Biochemist: A glutamate on a strand of the target, a HicA family toxin of a type II toxin-antitoxin system from Methanocorpusculaceae archaeon Ag1, is hydrogen-bonded by both side chains and backbone of this antibody Fv.

The target is: MPVSKRKFAAVVQKKGFLEVRNRDHVIFVFTDAAGKPNAKIQTKMSHGTGNDISDRLLVFMAKQMKLGKKAELDKYIDCSISEAQYRTILRKQNFHV

The starting design is: VH: EVQLVQSGAEVKKPGESLNISCKASGYTFTDDLIAWVRQLPGKGLEWMGIIDPGDSDTRYSPSFQGQVTISADKSISTAYLQWRSLKASDSAVYYCARTSFSGGTIELWGRGTLVTVSS VL: QSVLTQPPSVSGAPGQRVTISCAGSSSNNGNGNKVYWYQQLPGTAPKLLIYGNAVRDSGVPDRFSGSKSGTSASLAITGLQAEDEADYYCQSRMDDDDDITVFGTGTKVTVL

In silico complex, binder last:
Amino acid sequence: MPVSKRKFAAVVQKKGFLEVRNRDHVIFVFTDAAGKPNAKIQTKMSHGTGNDISDRLLVFMAKQMKLGKKAELDKYIDCSISEAQYRTILRKQNFHV
Amino acid sequence: EVQLVQSGAEVKKPGESLNISCKASGYTFTDDLIAWVRQLPGKGLEWMGIIDPGDSDTRYSPSFQGQVTISADKSISTAYLQWRSLKASDSAVYYCARTSFSGGTIELWGRGTLVTVSS
Amino acid sequence: QSVLTQPPSVSGAPGQRVTISCAGSSSNNGNGNKVYWYQQLPGTAPKLLIYGNAVRDSGVPDRFSGSKSGTSASLAITGLQAEDEADYYCQSRMDDDDDITVFGTGTKVTVL
């Protein structure tokens, strides 16, 4: 199911991501517990056409966010995966967050 | 090079209409949102509302709903703040500002338009 | 409407540390809302200082720092300088309406 670009942006920033200015894209960078950006965990989308993120792009974004599959990203977006749970997922993959 | 250029100061009487403008340059106007912020003399900042210039989707603070109209003309990269009938209490500085994509961060501010409404 | 409450003024001598609190309503505010900070020098438009609770905007000196705990946020200025004399505003979103933004009441920083 498509997700609104504005809704995605709002949700991820409530759960540890931070929007960062880029000329060509909207970029979200994950932050550690002190609020410091970690460039290794980021995702992006175009400013471009349409108000929704396609299912295909959501699959790609799930991989960038180290969630593996779109189904796990859907749980992150709908709050079934909390910020704390997401940090645990990243730490199990040896990311310092 | 990224700029928001606001129209000049206005001196008006109560009951008159007013349309002030905010012209963007140096970036793709439809990529980011435009917010309007009021500052009454000697007072703090008040968020009035925001517009997505790409589709003209507009949201207002409850305090300003029905009091002003926010609009944009993407063909000339310009946002507007409009009154049908000014009141003396509308005397203020009005800022337009470019926000982040999500509307959370106000990244770039215009210099402000002084509006004076006096009888 | 929710109000972000700031002290009306704080002051410090050059070189000292001052802090500015930003207290939000807790009834409908989630813990996830980001807080932003703006500096307004006398006679000028506001300027972004801190976004995302704690990240300095490009060109902002590291003596400015932000933090957030729950519905309360703080801006600290260390090594206070005369040029820091300005009005400071926090800003955040309403939890129940992601489209609505609110500014804090504002704090005047005076350098003694």
């Amino acid at each position: 199911m498509p997700v609104s670009k504005r809704k995605f942006a709002a949700v991820v920033q409530k759960k540890g991501f931070l929007e960062v200015r880029n000329r060509d894209h909207v970029i979200f960078v994950f932050t550690d517990a002190a609020g410091k950006p970690n460039a290794k965990i980021q995702t992006k989308m175009s400013h471009g056409t349409g108000n929704d993120i396609s299912d295909r792009l959501l699959v790609f974004m799930a991989k960038q966010m180290k969630l593996g599959k779109k189904a796990e990203l859907d749980k992150y977006i709908d709050c079934s995966i909390s910020e704390a749970q997401y940090r645990t997922i990243l730490r199990k993959q040896n990311f310092h967050v | 090079e990224v700029q928001l250029v606001q129209s000049g100061a206005e001196v008006k009487k109560p009951g008159e209409s007013l349309n002030i403008s905010c012209k963007a340059s140096g970036y793709t106007f439809t990529d980011d949102l435009i917010a309007w912020v009021r500052q009454l003399p000697g007072k703090g900042l008040e968020w009035m509302g925001i517009i997505d210039p790409g589709d003209s989707d507009t949201r207002y603070s409850p305090s300003f709903q029905g009091q002003v109209t926010i609009s944009a003309d993407k063909s000339i990269s310009t946002a507007y703040l409009q009154w049908r009938s000014l009141k003396a209490s509308d005397s203020a500085v009005y800022y337009c500002a470019r926000t982040s994509f999500s509307g959370g961060t106000i990244e770039l501010w215009g210099r402000g338009t002084l509006v004076t409404v006096s009888s | 409407q929710s109000v972000l409450t700031q002290p009306p003024s704080v002051s410090g001598a050059p070189g000292q540390r001052v802090t500015i609190s930003c207290a939000g309503s807790s009834s409908n505010n989630g813990n996830g809302n980001k807080v932003y900070w703006y500096q307004q020098l006398p006679g000028t438009a506001p300027k972004l200082l801190i976004y995302g609770n704690a990240v300095r905007d490009s060109g902002v000196p590291d003596r400015f720092s932000g933090s957030k705990s729950g519905t309360s946020a703080s801006l600290a200025i260390t090594g206070l300088q005369a040029e820091d004399e300005a009005d400071y505003y926090c800003q955040s979103r309403m939890d129940d309406d992601d489209d609505i933004t609110v500014f804090g009441t504002g704090t005047k920083v005076t350098v003694l």

What kind of evidence do we have?

Structural biologist: All structures and effects on binding are computed, with nothing measured at the bench. That glutamate is E19. Target residues take no prefix, binder residues take H: or L: for the heavy or light chain, and numbering is sequential along each.

Biochemist: H:S100 hydrogen-bonds to E19. What does H:S100Y do?

Structural biologist: Predicted binding is improved, and the replacement is kept. Tyrosine lies against E19, V20 and R21, and that broader contact probably outweighs the lost hydrogen bond.

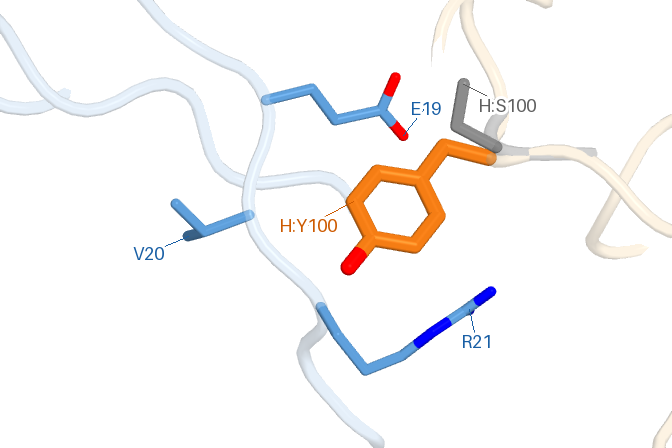
H:S100Y beside E19, V20 and R21, with the old side chain gray, the new one orange and target residues blue. Dashes in these pictures mark polar contacts in a single prediction; the text follows the consensus of the predictions, so the two can differ.

Biochemist: And H:Y100T with H:F101L? The tyrosine covers that stretch, while the phenylalanine nestles among K5, R6, A9, V26 and M45.

Structural biologist: The modelled interaction gets much weaker than in the best design so far. No reliable binding arrangement emerges. Losing both rings may strip out too much packing, but their effects can't be separated here.

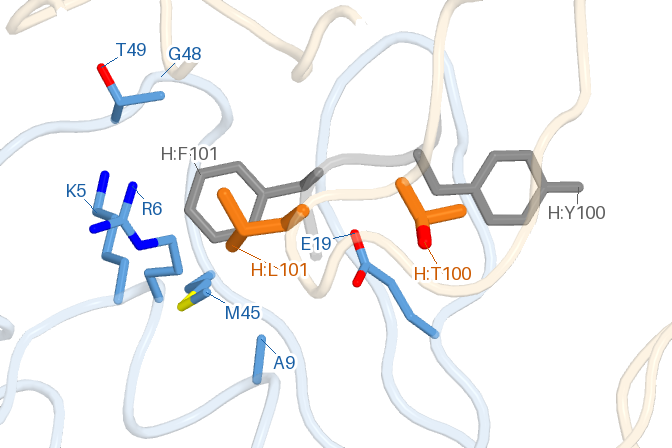
H:Y100T and H:F101L near K5, R6, A9, E19 and M45.

Biochemist: What about H:D32W with L:D99W? The first aspartate forms a salt bridge with R21; the second has no stable contact.

Structural biologist: This candidate is predicted to be strongly deleterious. Its placement on the target is uncertain, so the lost bridge and the added bulk are only possible causes.

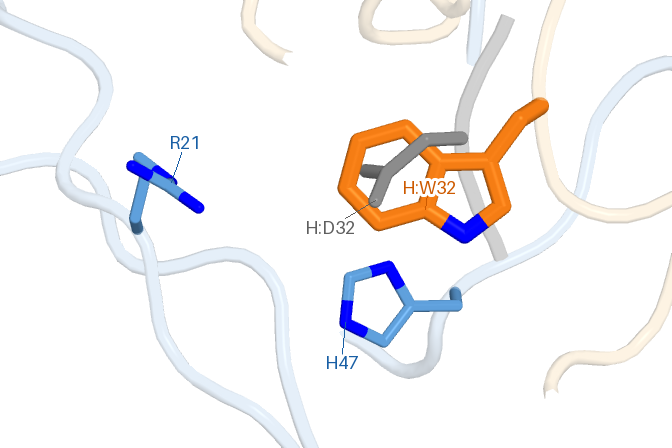
H:D32W with R21 and H47.

Biochemist: H:D52 pairs with R6, and H:S102 hydrogen-bonds to Q13 and E19. How do H:D52Y and H:S102N fare together?

Structural biologist: They reduce predicted binding. Tyrosine meets N51 instead of R6, while asparagine keeps Q13 but holds E19 only through a backbone bond. The salt bridge from H:E107 to R21 also goes, and H:R59 approaches the like-charged R6. Poorer charge pairing is a plausible reason.

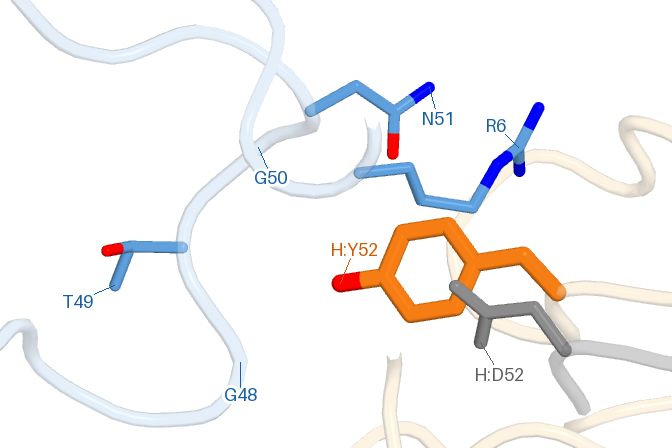
H:D52Y near R6, T49 and N51.

Biochemist: Take H:D55E with L:Y36V. The aspartate just grazes T49 and N51, and the tyrosine has no consistent target partner.

Structural biologist: The modelled interaction gets weaker, even though glutamate gains a hydrogen bond to N51. The contacts don't settle why; perhaps the tyrosine supports the binder's own loops.

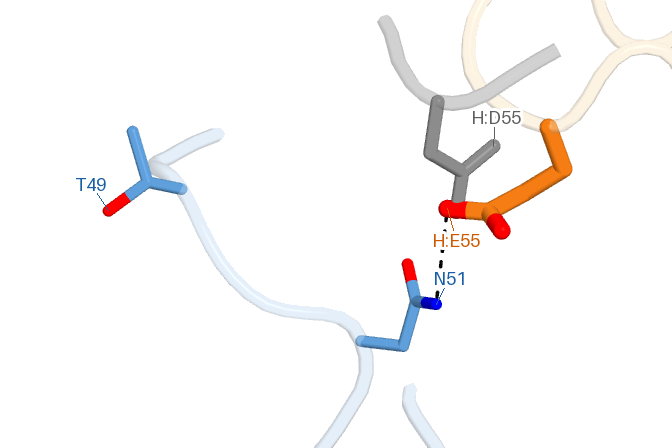
H:D55E beside T49 and N51.

Biochemist: L:K34 touches Q13 and hydrogen-bonds to the F17 backbone, and L:V55 rests on P37. What happens with L:K34Y and L:V55H?

Structural biologist: Predicted binding is sharply reduced, and the complex is too uncertain to read contacts from. Either ring might fit poorly.

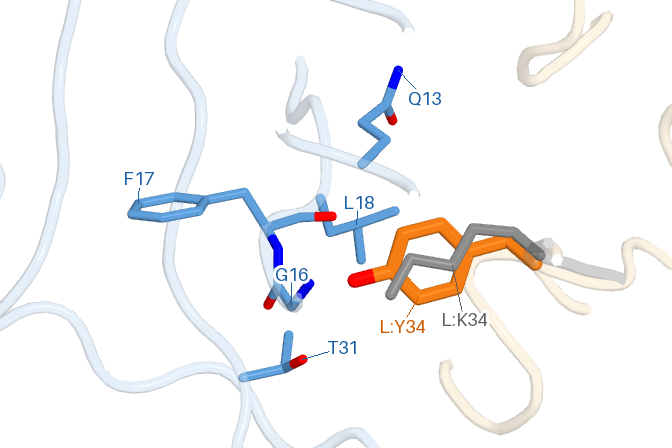
L:K34Y, overlaid on the earlier design's pose, near Q13, F17 and L18.

Biochemist: And L:Y36W alone, at that tyrosine without a regular contact?

Structural biologist: It is predicted to be deleterious. Tryptophan finds no lasting partner either. Since the valine candidate also lost ground, tyrosine may suit the binder's internal packing, though the interface doesn't show it.

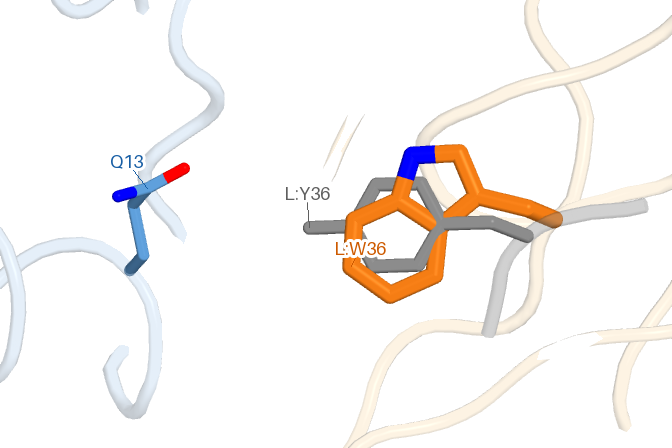
L:Y36W with Q13.

Biochemist: How about H:D31Y with H:D55N? The former aspartate sits against H47, and the latter skims T49 and N51.

Structural biologist: The modelled interaction gets stronger, and both replacements carry forward. Tyrosine still meets H47, while asparagine has no firm contact in this candidate. A ring may pack better on histidine, but neither change is tested alone.

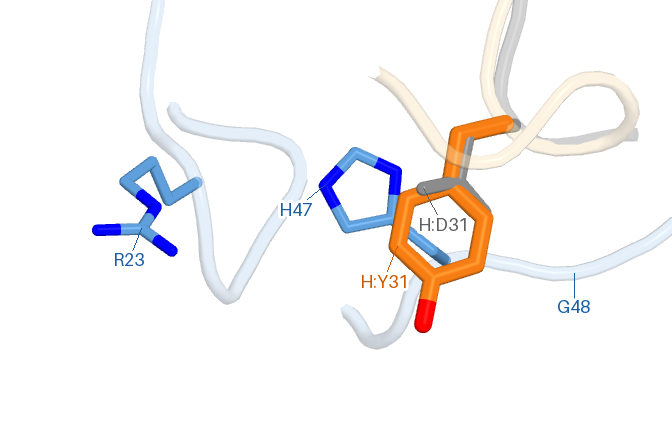
H:D31Y near R23, H47 and G48.

Biochemist: H:F101, in CDR-H3, now contacts K5, A9, V26 and M45. What does H:F101L do by itself?

Structural biologist: It greatly reduces predicted binding. Leucine keeps V26 and the backbone bond to E19 and reaches T49, but loses K5, A9 and M45. The H:E107 bridge to R21 goes too. Leucine seems too small for this pocket, letting the binder shift.

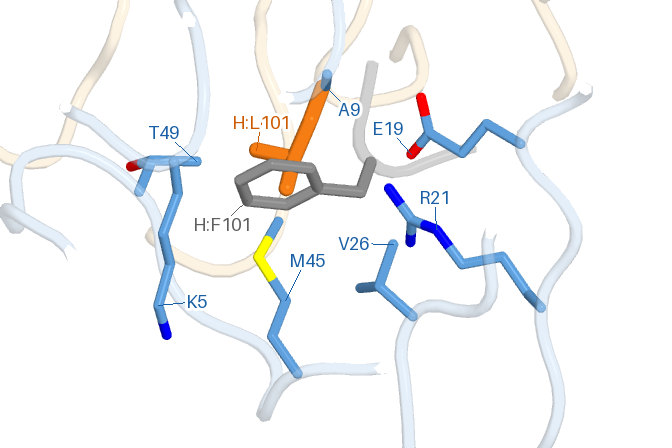
H:F101L among K5, A9, V26, M45 and T49.

Biochemist: The framework residue L:Y51 leans on the target's L18. What about L:Y51E?

Structural biologist: The modelled interaction weakens. Glutamate only brushes E19, and L:K34 loses its bond to F17. A carboxylate is presumably a poor substitute for a ring against leucine.

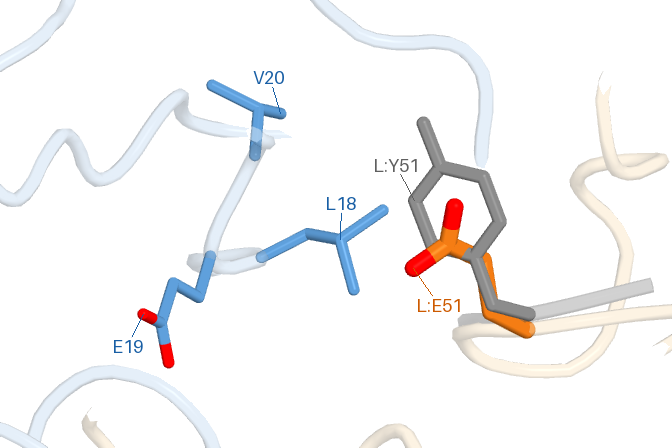
L:Y51E beside L18, E19 and V20.

Biochemist: Suppose we combine H:F101A, in the pocket by V26 and M45, with L:R93F, where arginine scarcely reaches A10.

Structural biologist: That pair is predicted to be highly deleterious. The new light-chain ring meets Q13, but alanine retains only the backbone bond to E19. Given the leucine result, the emptied pocket is the likelier cause.

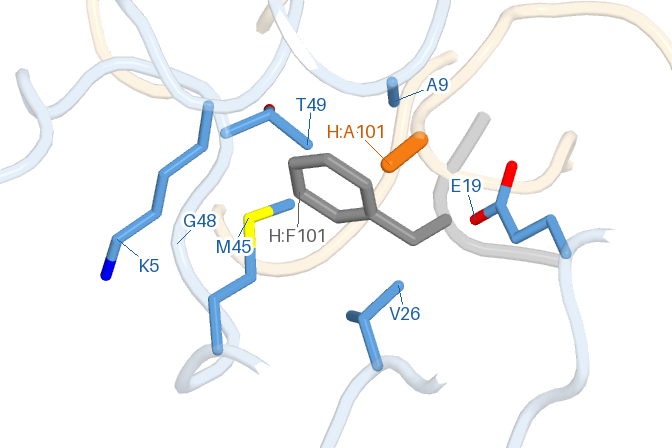
H:F101A among K5, A9, E19, V26 and M45.

Biochemist: And H:L33R with L:R93V? The leucine lies along R6, and the arginine has that marginal contact with A10.

Structural biologist: Predicted binding is essentially unchanged, so neither is kept. H:R33 stays against R6 despite their like charges, valine makes no persistent contact, and L:D99 gains a salt bridge to R6. Repulsion and attraction may cancel.

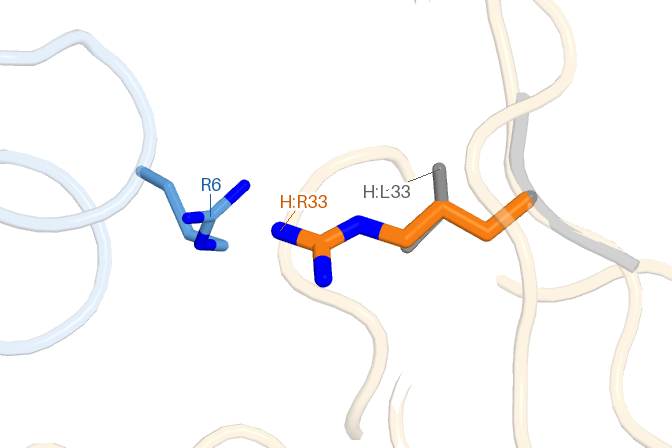
H:L33R beside R6.

Biochemist: What of L:K34L with L:A54I? The lysine engages Q13 and the F17 backbone, while the alanine hardly meets the target's A34.

Structural biologist: Together they are predicted to be beneficial, and both join the best design so far. Leucine gives up the hydrogen bond but packs against Q13 and L18, and isoleucine reaches G35 and K36. Added nonpolar contact probably helps, though the credit can't be divided.

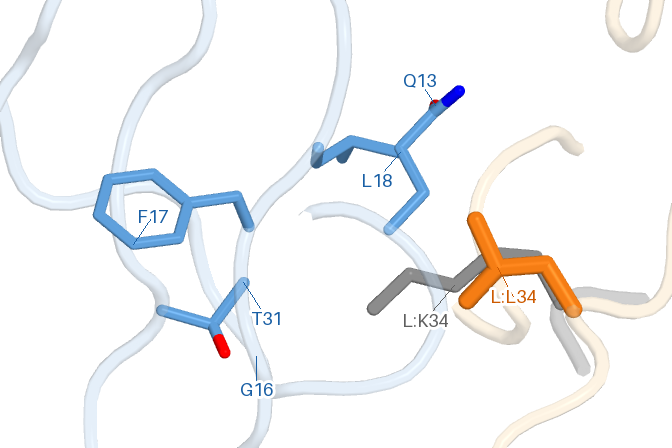
L:K34L near Q13, F17 and L18.

Biochemist: L:N33, in CDR-L1, only glances off K14. Does L:N33A matter?

Structural biologist: It is predicted to be neutral and isn't retained. Alanine has no regular contact, and there was apparently little to lose.

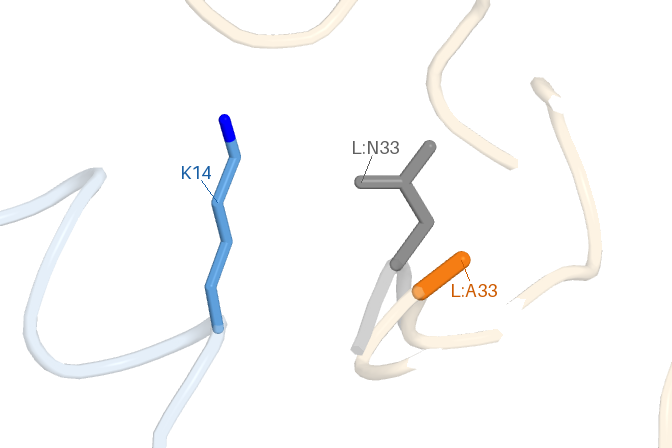
L:N33A with K14.

Biochemist: How does H:F101L fare in this newer background, where phenylalanine still touches K5, A9, V26 and M45?

Structural biologist: Predicted binding is reduced, though less severely than before. Leucine again settles on V26 and T49. Hydrogen bonds present in the best design so far, from H:Y31 to H47 and H:N55 to N51, disappear, suggesting that the ring helps seat the neighbouring loops.

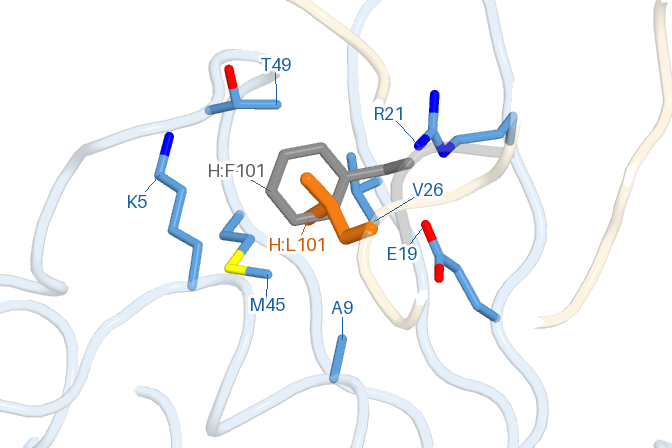
H:F101L with K5, A9, E19, V26, M45 and T49.

Biochemist: And L:G32R with L:D96N? Glycine sits at the fringe of Q13 and K14, and the aspartate has no settled contact.

Structural biologist: They leave predicted binding about the same and aren't adopted. Arginine lies against K14, while asparagine remains unengaged. Extra contact at this edge seems to add little.

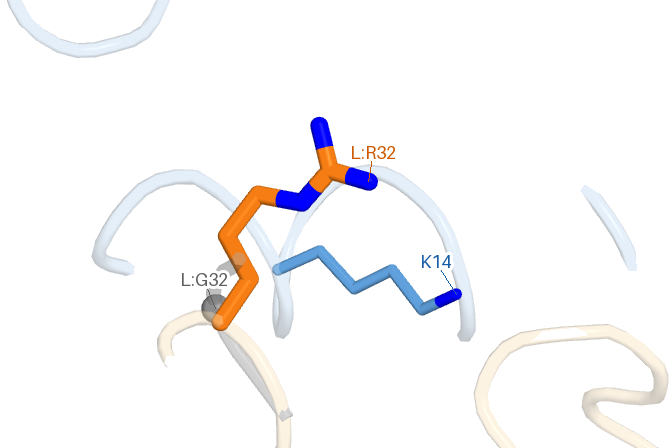
L:G32R beside K14.

Biochemist: Which design comes out best overall?

Structural biologist: The one carrying H:D31Y, H:D55N, H:S100Y, L:K34L and L:A54I. Its predicted binding is greatly improved over the start, and its interface is modelled with confidence.

Its sequence is: VH: EVQLVQSGAEVKKPGESLNISCKASGYTFTYDLIAWVRQLPGKGLEWMGIIDPGNSDTRYSPSFQGQVTISADKSISTAYLQWRSLKASDSAVYYCARTYFSGGTIELWGRGTLVTVSS VL: QSVLTQPPSVSGAPGQRVTISCAGSSSNNGNGNLVYWYQQLPGTAPKLLIYGNIVRDSGVPDRFSGSKSGTSASLAITGLQAEDEADYYCQSRMDDDDDITVFGTGTKVTVL

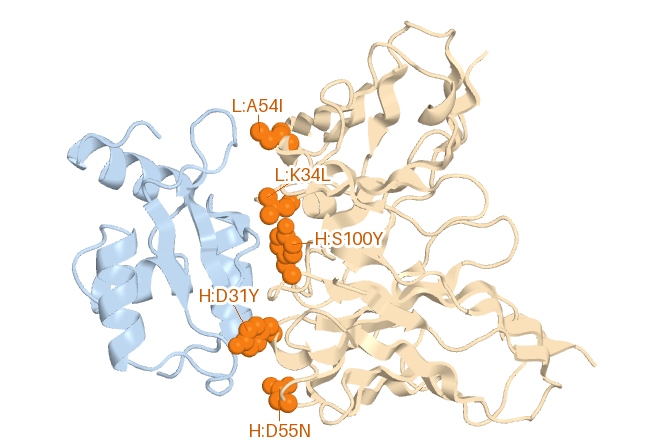
The whole final complex, with the target pale blue, the binder pale orange and side chains that differ from the start as orange spheres.

Biochemist: So what does this target want from a binder?

Structural biologist: The predictions favor an aromatic centre in CDR-H3, with H:F101 filling the pocket of K5, A9, V26 and M45, and H:Y100 covering E19 through R21. Single replacements support both, as they do tyrosine at L:Y51, against L18, and at L:Y36.

Around that centre, the favored design keeps a small polar H:S102 for Q13 and E19, and acids facing basic residues: H:D32 and H:E107 for R21, L:D98 for K14. It adds a ring at H:Y31 against H47, a neutral amide at H:N55 by N51, and aliphatic L:L34 and L:I54 against L18 and the G35–K36 loop, with L:V55 on P37. These preferences are less certain, resting on paired replacements or contacts alone.

The predictions argue against shrinking H:F101, putting an acid in place of L:Y51 and, more tentatively, trading salt-bridging aspartates for bulky rings.